Substitutions in a minibinder against a Bug family substrate binding protein

The binder covers a surface of helices, strands and adjoining loops on a Bug family tripartite tricarboxylate transporter substrate binding protein from Pseudomonadota, possibly a single domain of it. All structures and effects described here come from models, and none has been checked by experiment.

Target sequence: MTQTPNTLRRALTMAALAVLGLGTTLASHAQAWPTKPIRIVVGFAPGGTTDVLARLMAQNLTDTLGQTVVIDNKPGASGNIAAAEVARAAPDGYTFLIAPTSVETA

The starting binder has 66 residues: QKEIIRLAPDAIDKNGNPVPPGEPLSDKTAATMRILYRALKSRPLPGVERIRLDKDPQYIEFEVDQ

Predicted starting complex, target first:
């Protein structure tokens, strides 16, 4: 009868713990949103109500989320240029459109 | 009079409506919207009376004093 050496068993155990430790470390370093600057696209020229709100939001979000928030004014075609910009941006949660609604009842 | 303004992370039209209508956001994007909403609610925005998260969510809505 031959017995497996304790050295081999310990080596396998140490390797398994190291792999688990590395995995745990990577999971612990997974970054939550946001991890880079956020862009808010505004379909109107600077100075309007939507632009003013966007800039106020940018200040609050930078303070609370810890990432720069950039306002990108893309005026033109009654907001269609801005909407198209956001529609073709990566769907990664870092590009947003701010727009007034068309629903206005007297 | 109040003005309604929407913030959305994806394809919306120039008026803030989702395109295509009713398509749910991915779970990741929805989680992002909830984080964004909590951050926006955490401090007053001058001139904004109400901040509302859409039920799905697809946008955050602001009621702004004129």
């Amino acid at each position: 009868m031959t017995q497996t050496p304790n050295t081999l068993r310990r080596a396998l155990t140490m390797a398994a713990l190291a792999v688990l430790g590395l995995g745990t470390t990577l999971a612990s370093h997974a970054q939550a949103w946001p991890t880079k600057p956020i862009r808010i696209v505004v379909g109107f020229a600077p100075g309007g109500t939507t632009d003013v709100l966007a800039r106020l939001m940018a200040q609050n979000l930078t303070d609370t989320l810890g990432q720069t928030v950039v306002i990108d004014n893309k005026p033109g075609a009654s907001g269609n240029i801005a909407a198209a910009e956001v529609a073709r941006a990566a769907p990664d949660g870092y590009t947003f459109l701010i727009a007034p609604t068309s629903v206005e009842t007297a | 009079q109040k003005e309604i303004i929407r913030l959305a992370p994806d394809a919306i039209d120039k008026n803030g409506n989702p395109v295509p209508p009713g398509e749910p956001l991915s779970d990741k994007t929805a989680a992002t919207m909830r984080i964004l909403y909590r951050a926006l609610k955490s401090r007053p925005l001058p001139g904004v009376e109400r901040i509302r998260l859409d039920k799905d969510p697809q946008y955050i809505e602001f009621e702004v004093d004129q």

The binder's first strand pairs with the target backbone along L97, A99 and T101, while its first helix lies against target W33, M57, L61 and L65. Each variant is made from the incumbent, the best design so far, and compared with it. The starting binder is the first incumbent.

R6K/N15H is evaluated for its effect on binding, and the predicted call is neutral. Binder K6 keeps arginine's backbone hydrogen bond to target A99 and its contact with T101, as suits a similarly long, basic side chain. In the binder loop, H15 gives up asparagine's contact with target S102. The incumbent stays.

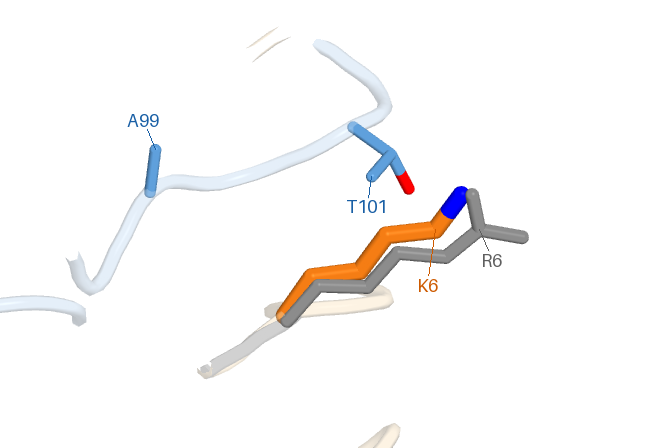
R6K beside target A99 and T101, with the old side chain gray, the new one orange and target residues blue. The close-ups each come from a single predicted structure, whose polar contacts are dashed; the text counts only contacts that most of the models share.

With I5S/Q66H, binding is expected to fall sharply. Binder I5 rests among target T50, L53, I98 and P100, whereas serine makes no lasting contact and the binder docks differently. Terminal H66 finds a hydrogen bond to target E104, where glutamine only grazed T49. Losing the hydrophobic bulk of I5 is the likelier cause, though the substitutions are not separated.

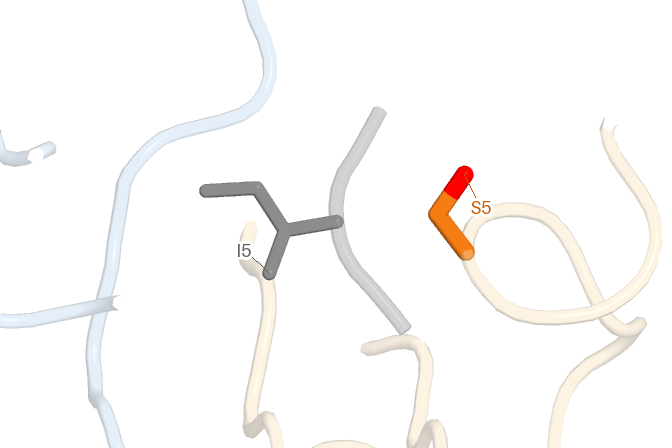
I5S, with the old binder overlaid on the new pose and no target residue near enough to draw.

F62K leaves the predicted hold on the target far looser. F62, on the binder's third strand, covers target L53 and M57, and with lysine the model cannot place the binder reliably. A charged, flexible chain is probably a poor replacement for an aromatic ring on this nonpolar patch.

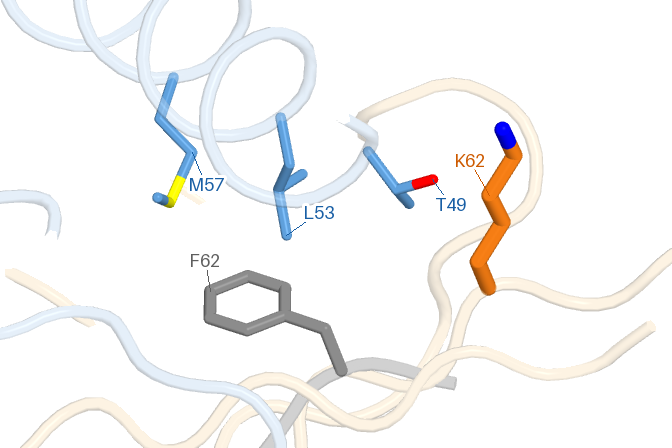
F62K overlaid on the earlier pose, with target T49, L53 and M57.

Computationally, the binder carrying I5H/I12W binds much less favorably than the incumbent. H5 loses isoleucine's hydrophobic contacts, binder loop residue 12 loses target L97, and the pose changes. Either substitution could contribute, but histidine, like serine, brings polarity to a site that seems to want an aliphatic side chain.

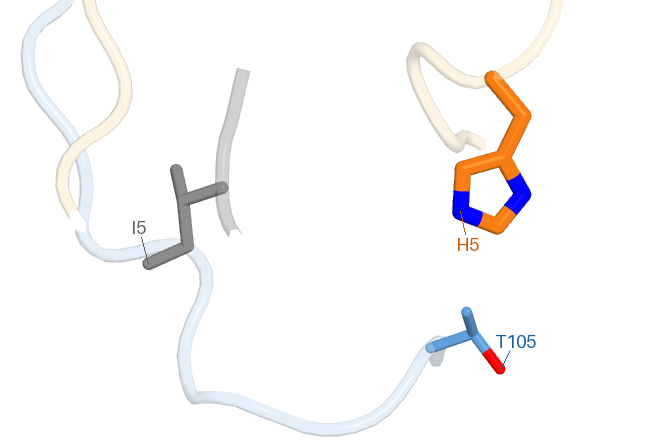
I5H near target T105, with the old binder overlaid on the new pose.

G16V is predicted to be binding-neutral. The binder's loop glycine brushes target A99 and P100, and valine brushes N80 instead. Neither engages the target much, which may explain the tolerance.

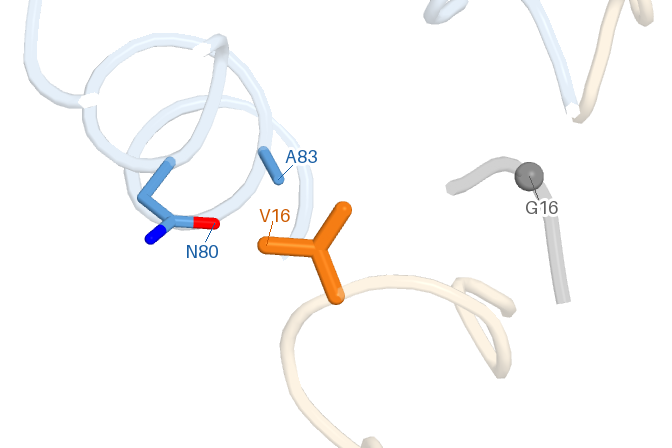
G16V near target N80 and A83, with the old binder overlaid on the new pose.

For L7Q/P9A, the modelled call is strongly unfavorable. Binder L7 sits against target M57, F96 and I98, and P9 against F96. Neither replacement keeps these contacts, and the binder takes another pose. Glutamine puts a polar amide on a greasy surface and alanine removes proline's rigid ring, so both are plausible causes.

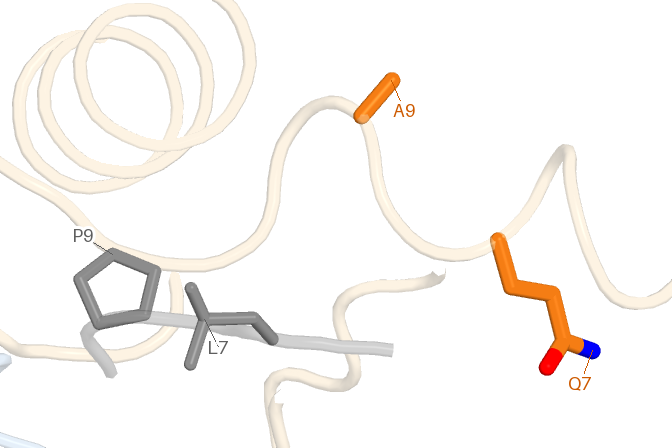
L7Q/P9A, with the old binder overlaid on the new pose and no target residue near enough to draw.

Once I4V/I12Y is introduced, binding is expected to stay level. Binder V4 keeps the backbone pairing and contact with target T101 and adds a further hydrogen bond there, while binder V64 reaches target T49. Y12 loses the contact with target L97. That this loss is tolerated points toward position 5 as the main problem in I5H/I12W.

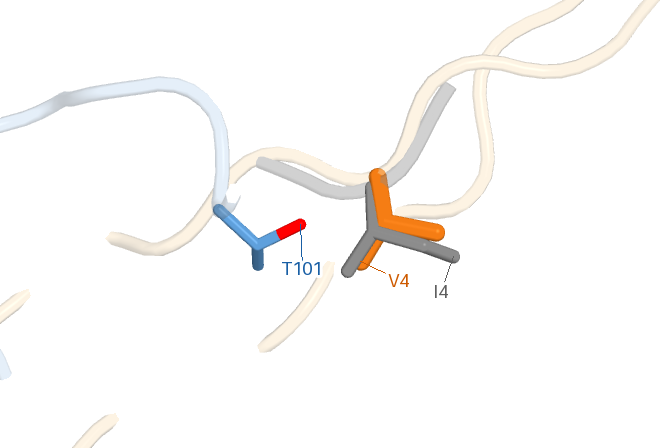
I4V beside target T101.

I4H leaves the modelled hold about as it was. Histidine drops isoleucine's side-chain contact with target T101 but preserves the backbone hydrogen bond. This strand position apparently contributes mostly through its main chain.

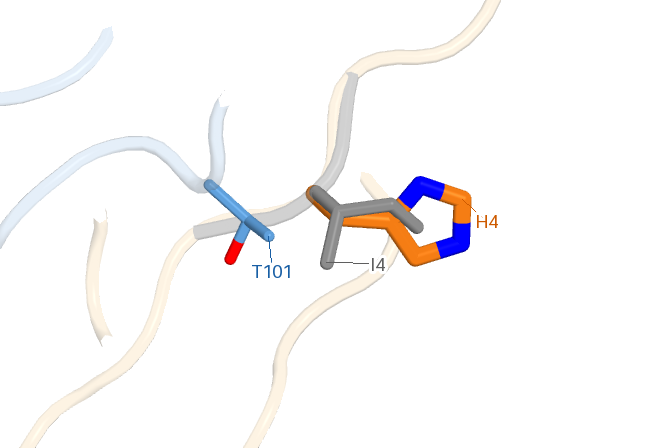
I4H beside target T101.

In the model, the binder carrying I35K binds comparably to the incumbent. On the binder helix, lysine retains isoleucine's contact with target W33, reaches L65 and hydrogen-bonds to the W33 backbone. Its methylene chain can presumably stand in for a hydrophobe when the charged tip has a polar partner.

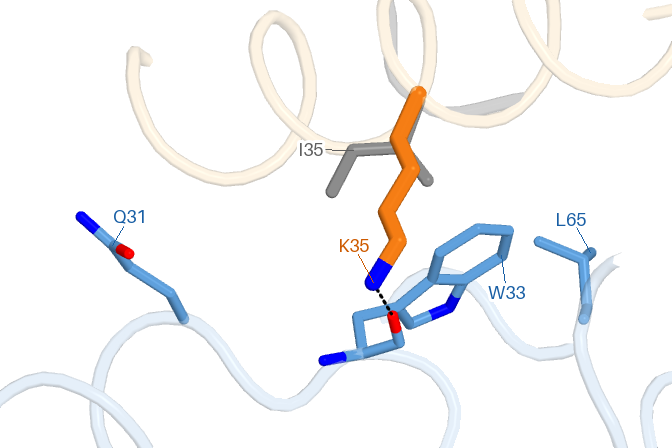
I35K with target Q31, W33 and L65.

E3S is neutral for predicted binding. Glutamate, early in the binder's first strand, lies against target T49, and the shorter serine makes no stable contact. That interaction seems dispensable.

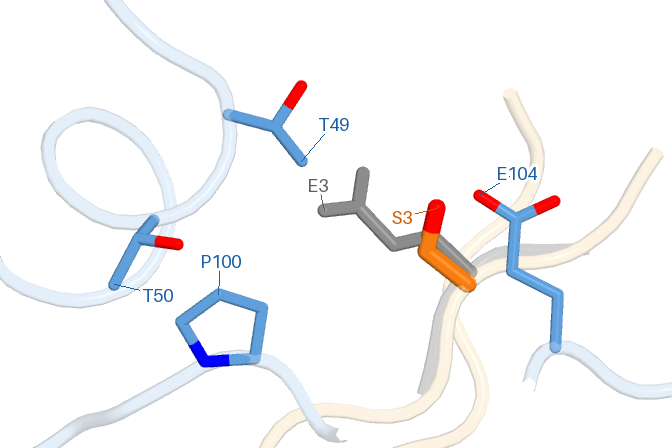
E3S with target T49, T50, P100 and E104.

A11W also receives a neutral call from the model. Alanine in this binder loop has no consistent partner, while tryptophan reaches target P91 and G93. The added contact brings no evident benefit, perhaps because a ring lying on a loop stays partly exposed.

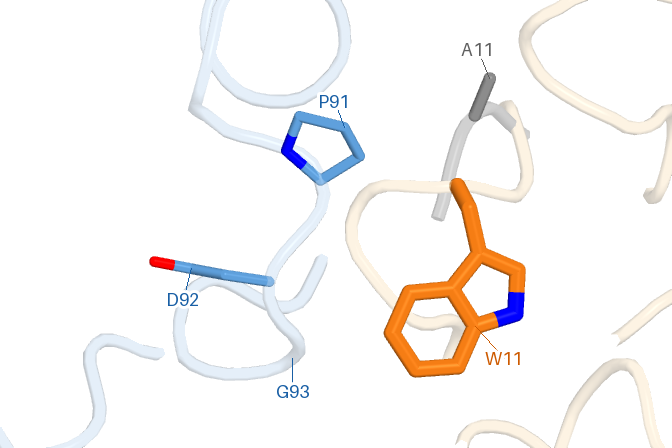
A11W near target P91, D92 and G93, with the old binder overlaid on the new pose.

With E3Q/A11N, binding is expected to match the incumbent's. Binder Q3 only skims target T49 and P100, and N11, like alanine, has no regular contact. Both positions look peripheral, and the starting binder remains the incumbent.

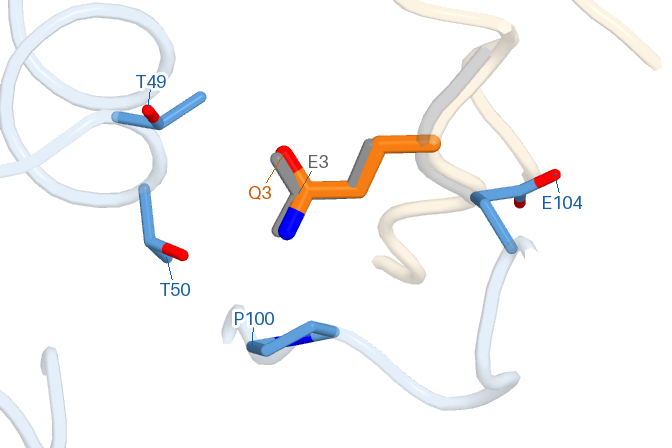
E3Q with target T49, T50, P100 and E104.

L7M/P9E loosens the predicted hold greatly. Both binder positions lose their contacts around target F96, the pose shifts, and binder I4 no longer pairs with target T101. New contacts with target L53, T64 and A87 do not compensate. Methionine is still hydrophobic, so leucine's shape may matter, or the damage may come from exchanging proline for a charged residue.

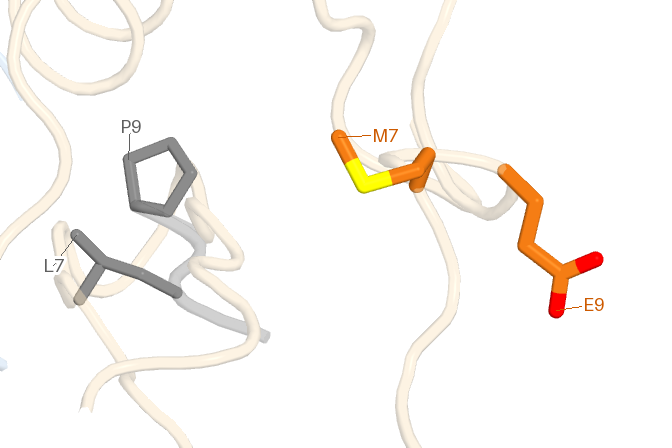
L7M/P9E, with the old binder overlaid on the new pose and no target residue near enough to draw.

Computationally, the L40F variant binds about as well as the incumbent. On the binder helix, phenylalanine keeps leucine's contacts with target M57 and L61 and adds N60. Binder A39 gains a backbone hydrogen bond to target N60 but leaves L65, binder I35 reaches L65, and binder I5 leaves target T50. The larger ring seems to redistribute contacts without net benefit.

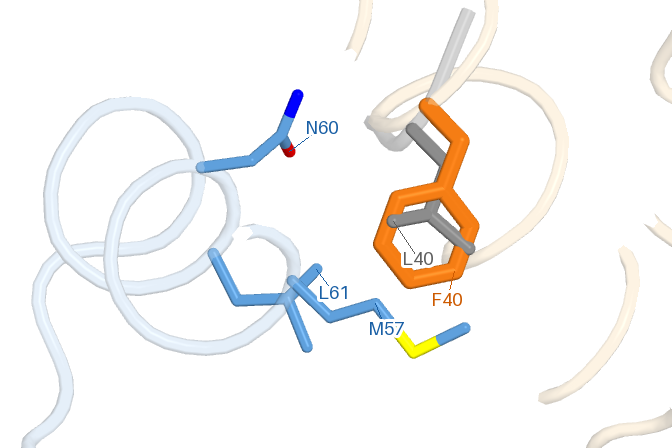
L40F with target M57, N60 and L61.

T32A/S42Q is a predicted gain for binding and becomes the incumbent. Binder A32 still contacts target W33, and Q42, like serine, only grazes target T64. The changes lie elsewhere: binder T29 hydrogen-bonds to the backbone of target P91, binder M33 meets target F96 and binder A39 meets target T64, while binder P46 leaves target L56. The smaller, helix-favoring alanine may let the helix settle closer, but neither substitution can be credited alone.

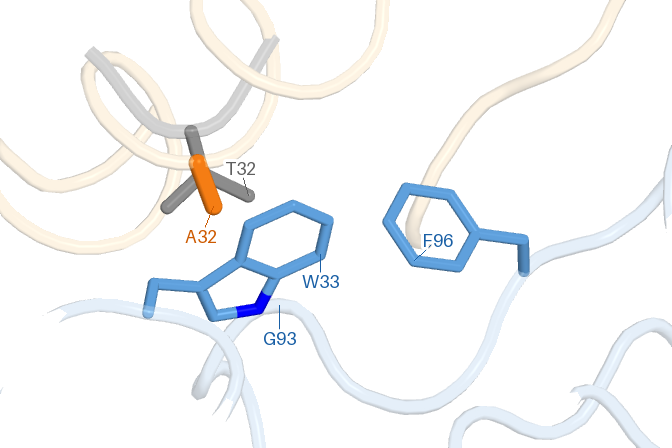
T32A with target W33, G93 and F96.

D10S is evaluated on top of T32A/S42Q, and the predicted call is favorable, making it the new incumbent. Aspartate in the binder loop lightly touches target V86 and A87, and serine lightly touches V86 and L97. These contacts do not explain the gain, although removing a charge beside nonpolar residues could help.

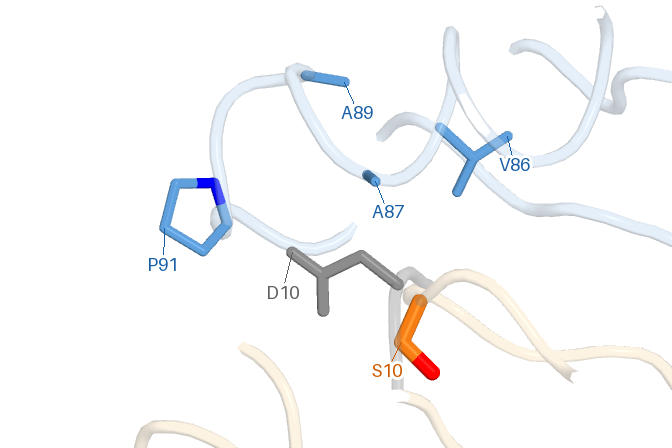
D10S with target V86, A87, A89 and P91.

Once A11D/L40F is added, binding is expected to decrease. In the incumbent, binder A11 contacts target A83, whereas aspartate merely brushes P91. F40 again adds target N60. Binder S10 gains contacts with target V86 and A90, and binder L7 trades target I40 for M57, but binder I5 and I12 lose target T50 and A99, respectively. Restoring a negative charge to this loop may be costly, though L40F was neutral only in the earlier background. The incumbent stays.

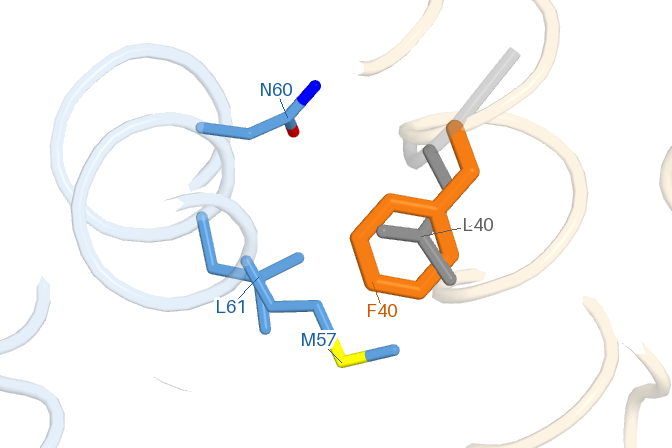
L40F with target M57, N60 and L61.

A8L/L40F leaves the modelled hold looser and is not kept. Binder L8 preserves alanine's backbone hydrogen bond to target L97, and F40 makes the same contacts as before. However, binder L7 loses target I40 and I98, and binder A11 loses target A83, despite gains at target N60, L65 and A89. Extra bulk at either position may disturb the strand's seating.

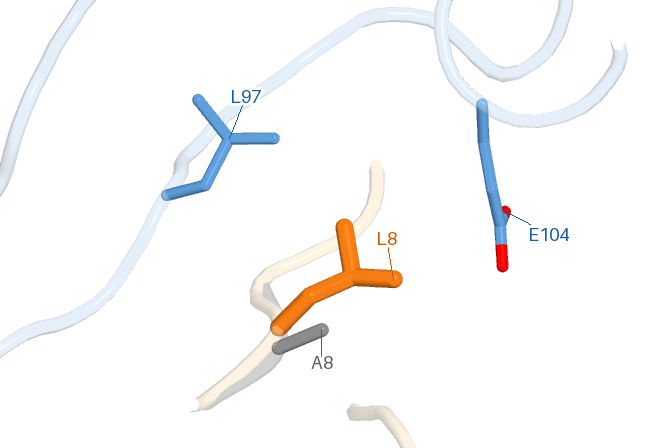
A8L with target L97 and E104.

The best design overall carries D10S/T32A/S42Q. It is predicted to bind far better than the start, and its interface is modelled with confidence.

Final sequence: QKEIIRLAPSAIDKNGNPVPPGEPLSDKTAAAMRILYRALKQRPLPGVERIRLDKDPQYIEFEVDQ

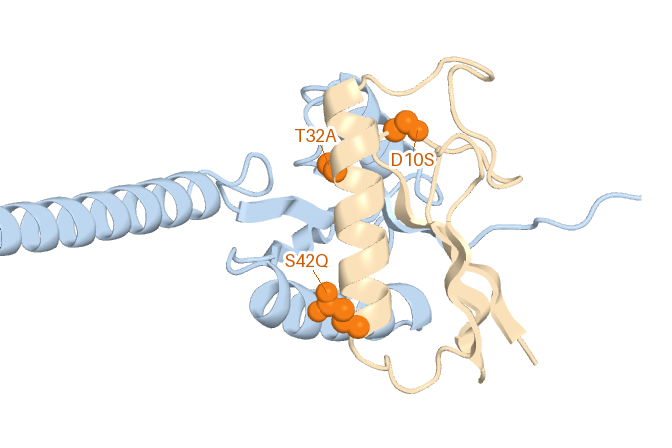
The final complex, with the target pale blue, the binder pale orange and side chains that differ from the start as orange spheres.

The predictions favor a binder that pairs its backbone at positions 4, 6 and 8 with target T101, A99 and L97 and covers the neighboring nonpolar surface with hydrophobic side chains. They favor keeping binder I5 against target T50, L53, I98 and P100, binder L7 and P9 around target F96, and binder F62 over target L53 and M57. Every variant altering these residues is predicted to bind far worse, although only F62K is isolated, so polar or charged replacements there are best avoided.

On the helix, the favored design sets binder A32, M33, I35, L36 and L40 against target W33, M57, L61 and F96, while binder R43 forms a salt bridge with target D63. The predictions prefer A32 together with Q42, and serine over aspartate at binder position 10. Binder positions 3, 4, 16 and 35 accept the replacements tried, as does position 11 in the starting background. Added bulk at positions 11 and 40 brings contacts without predicted benefit, and L40F is disfavored when combined with A11D or A8L.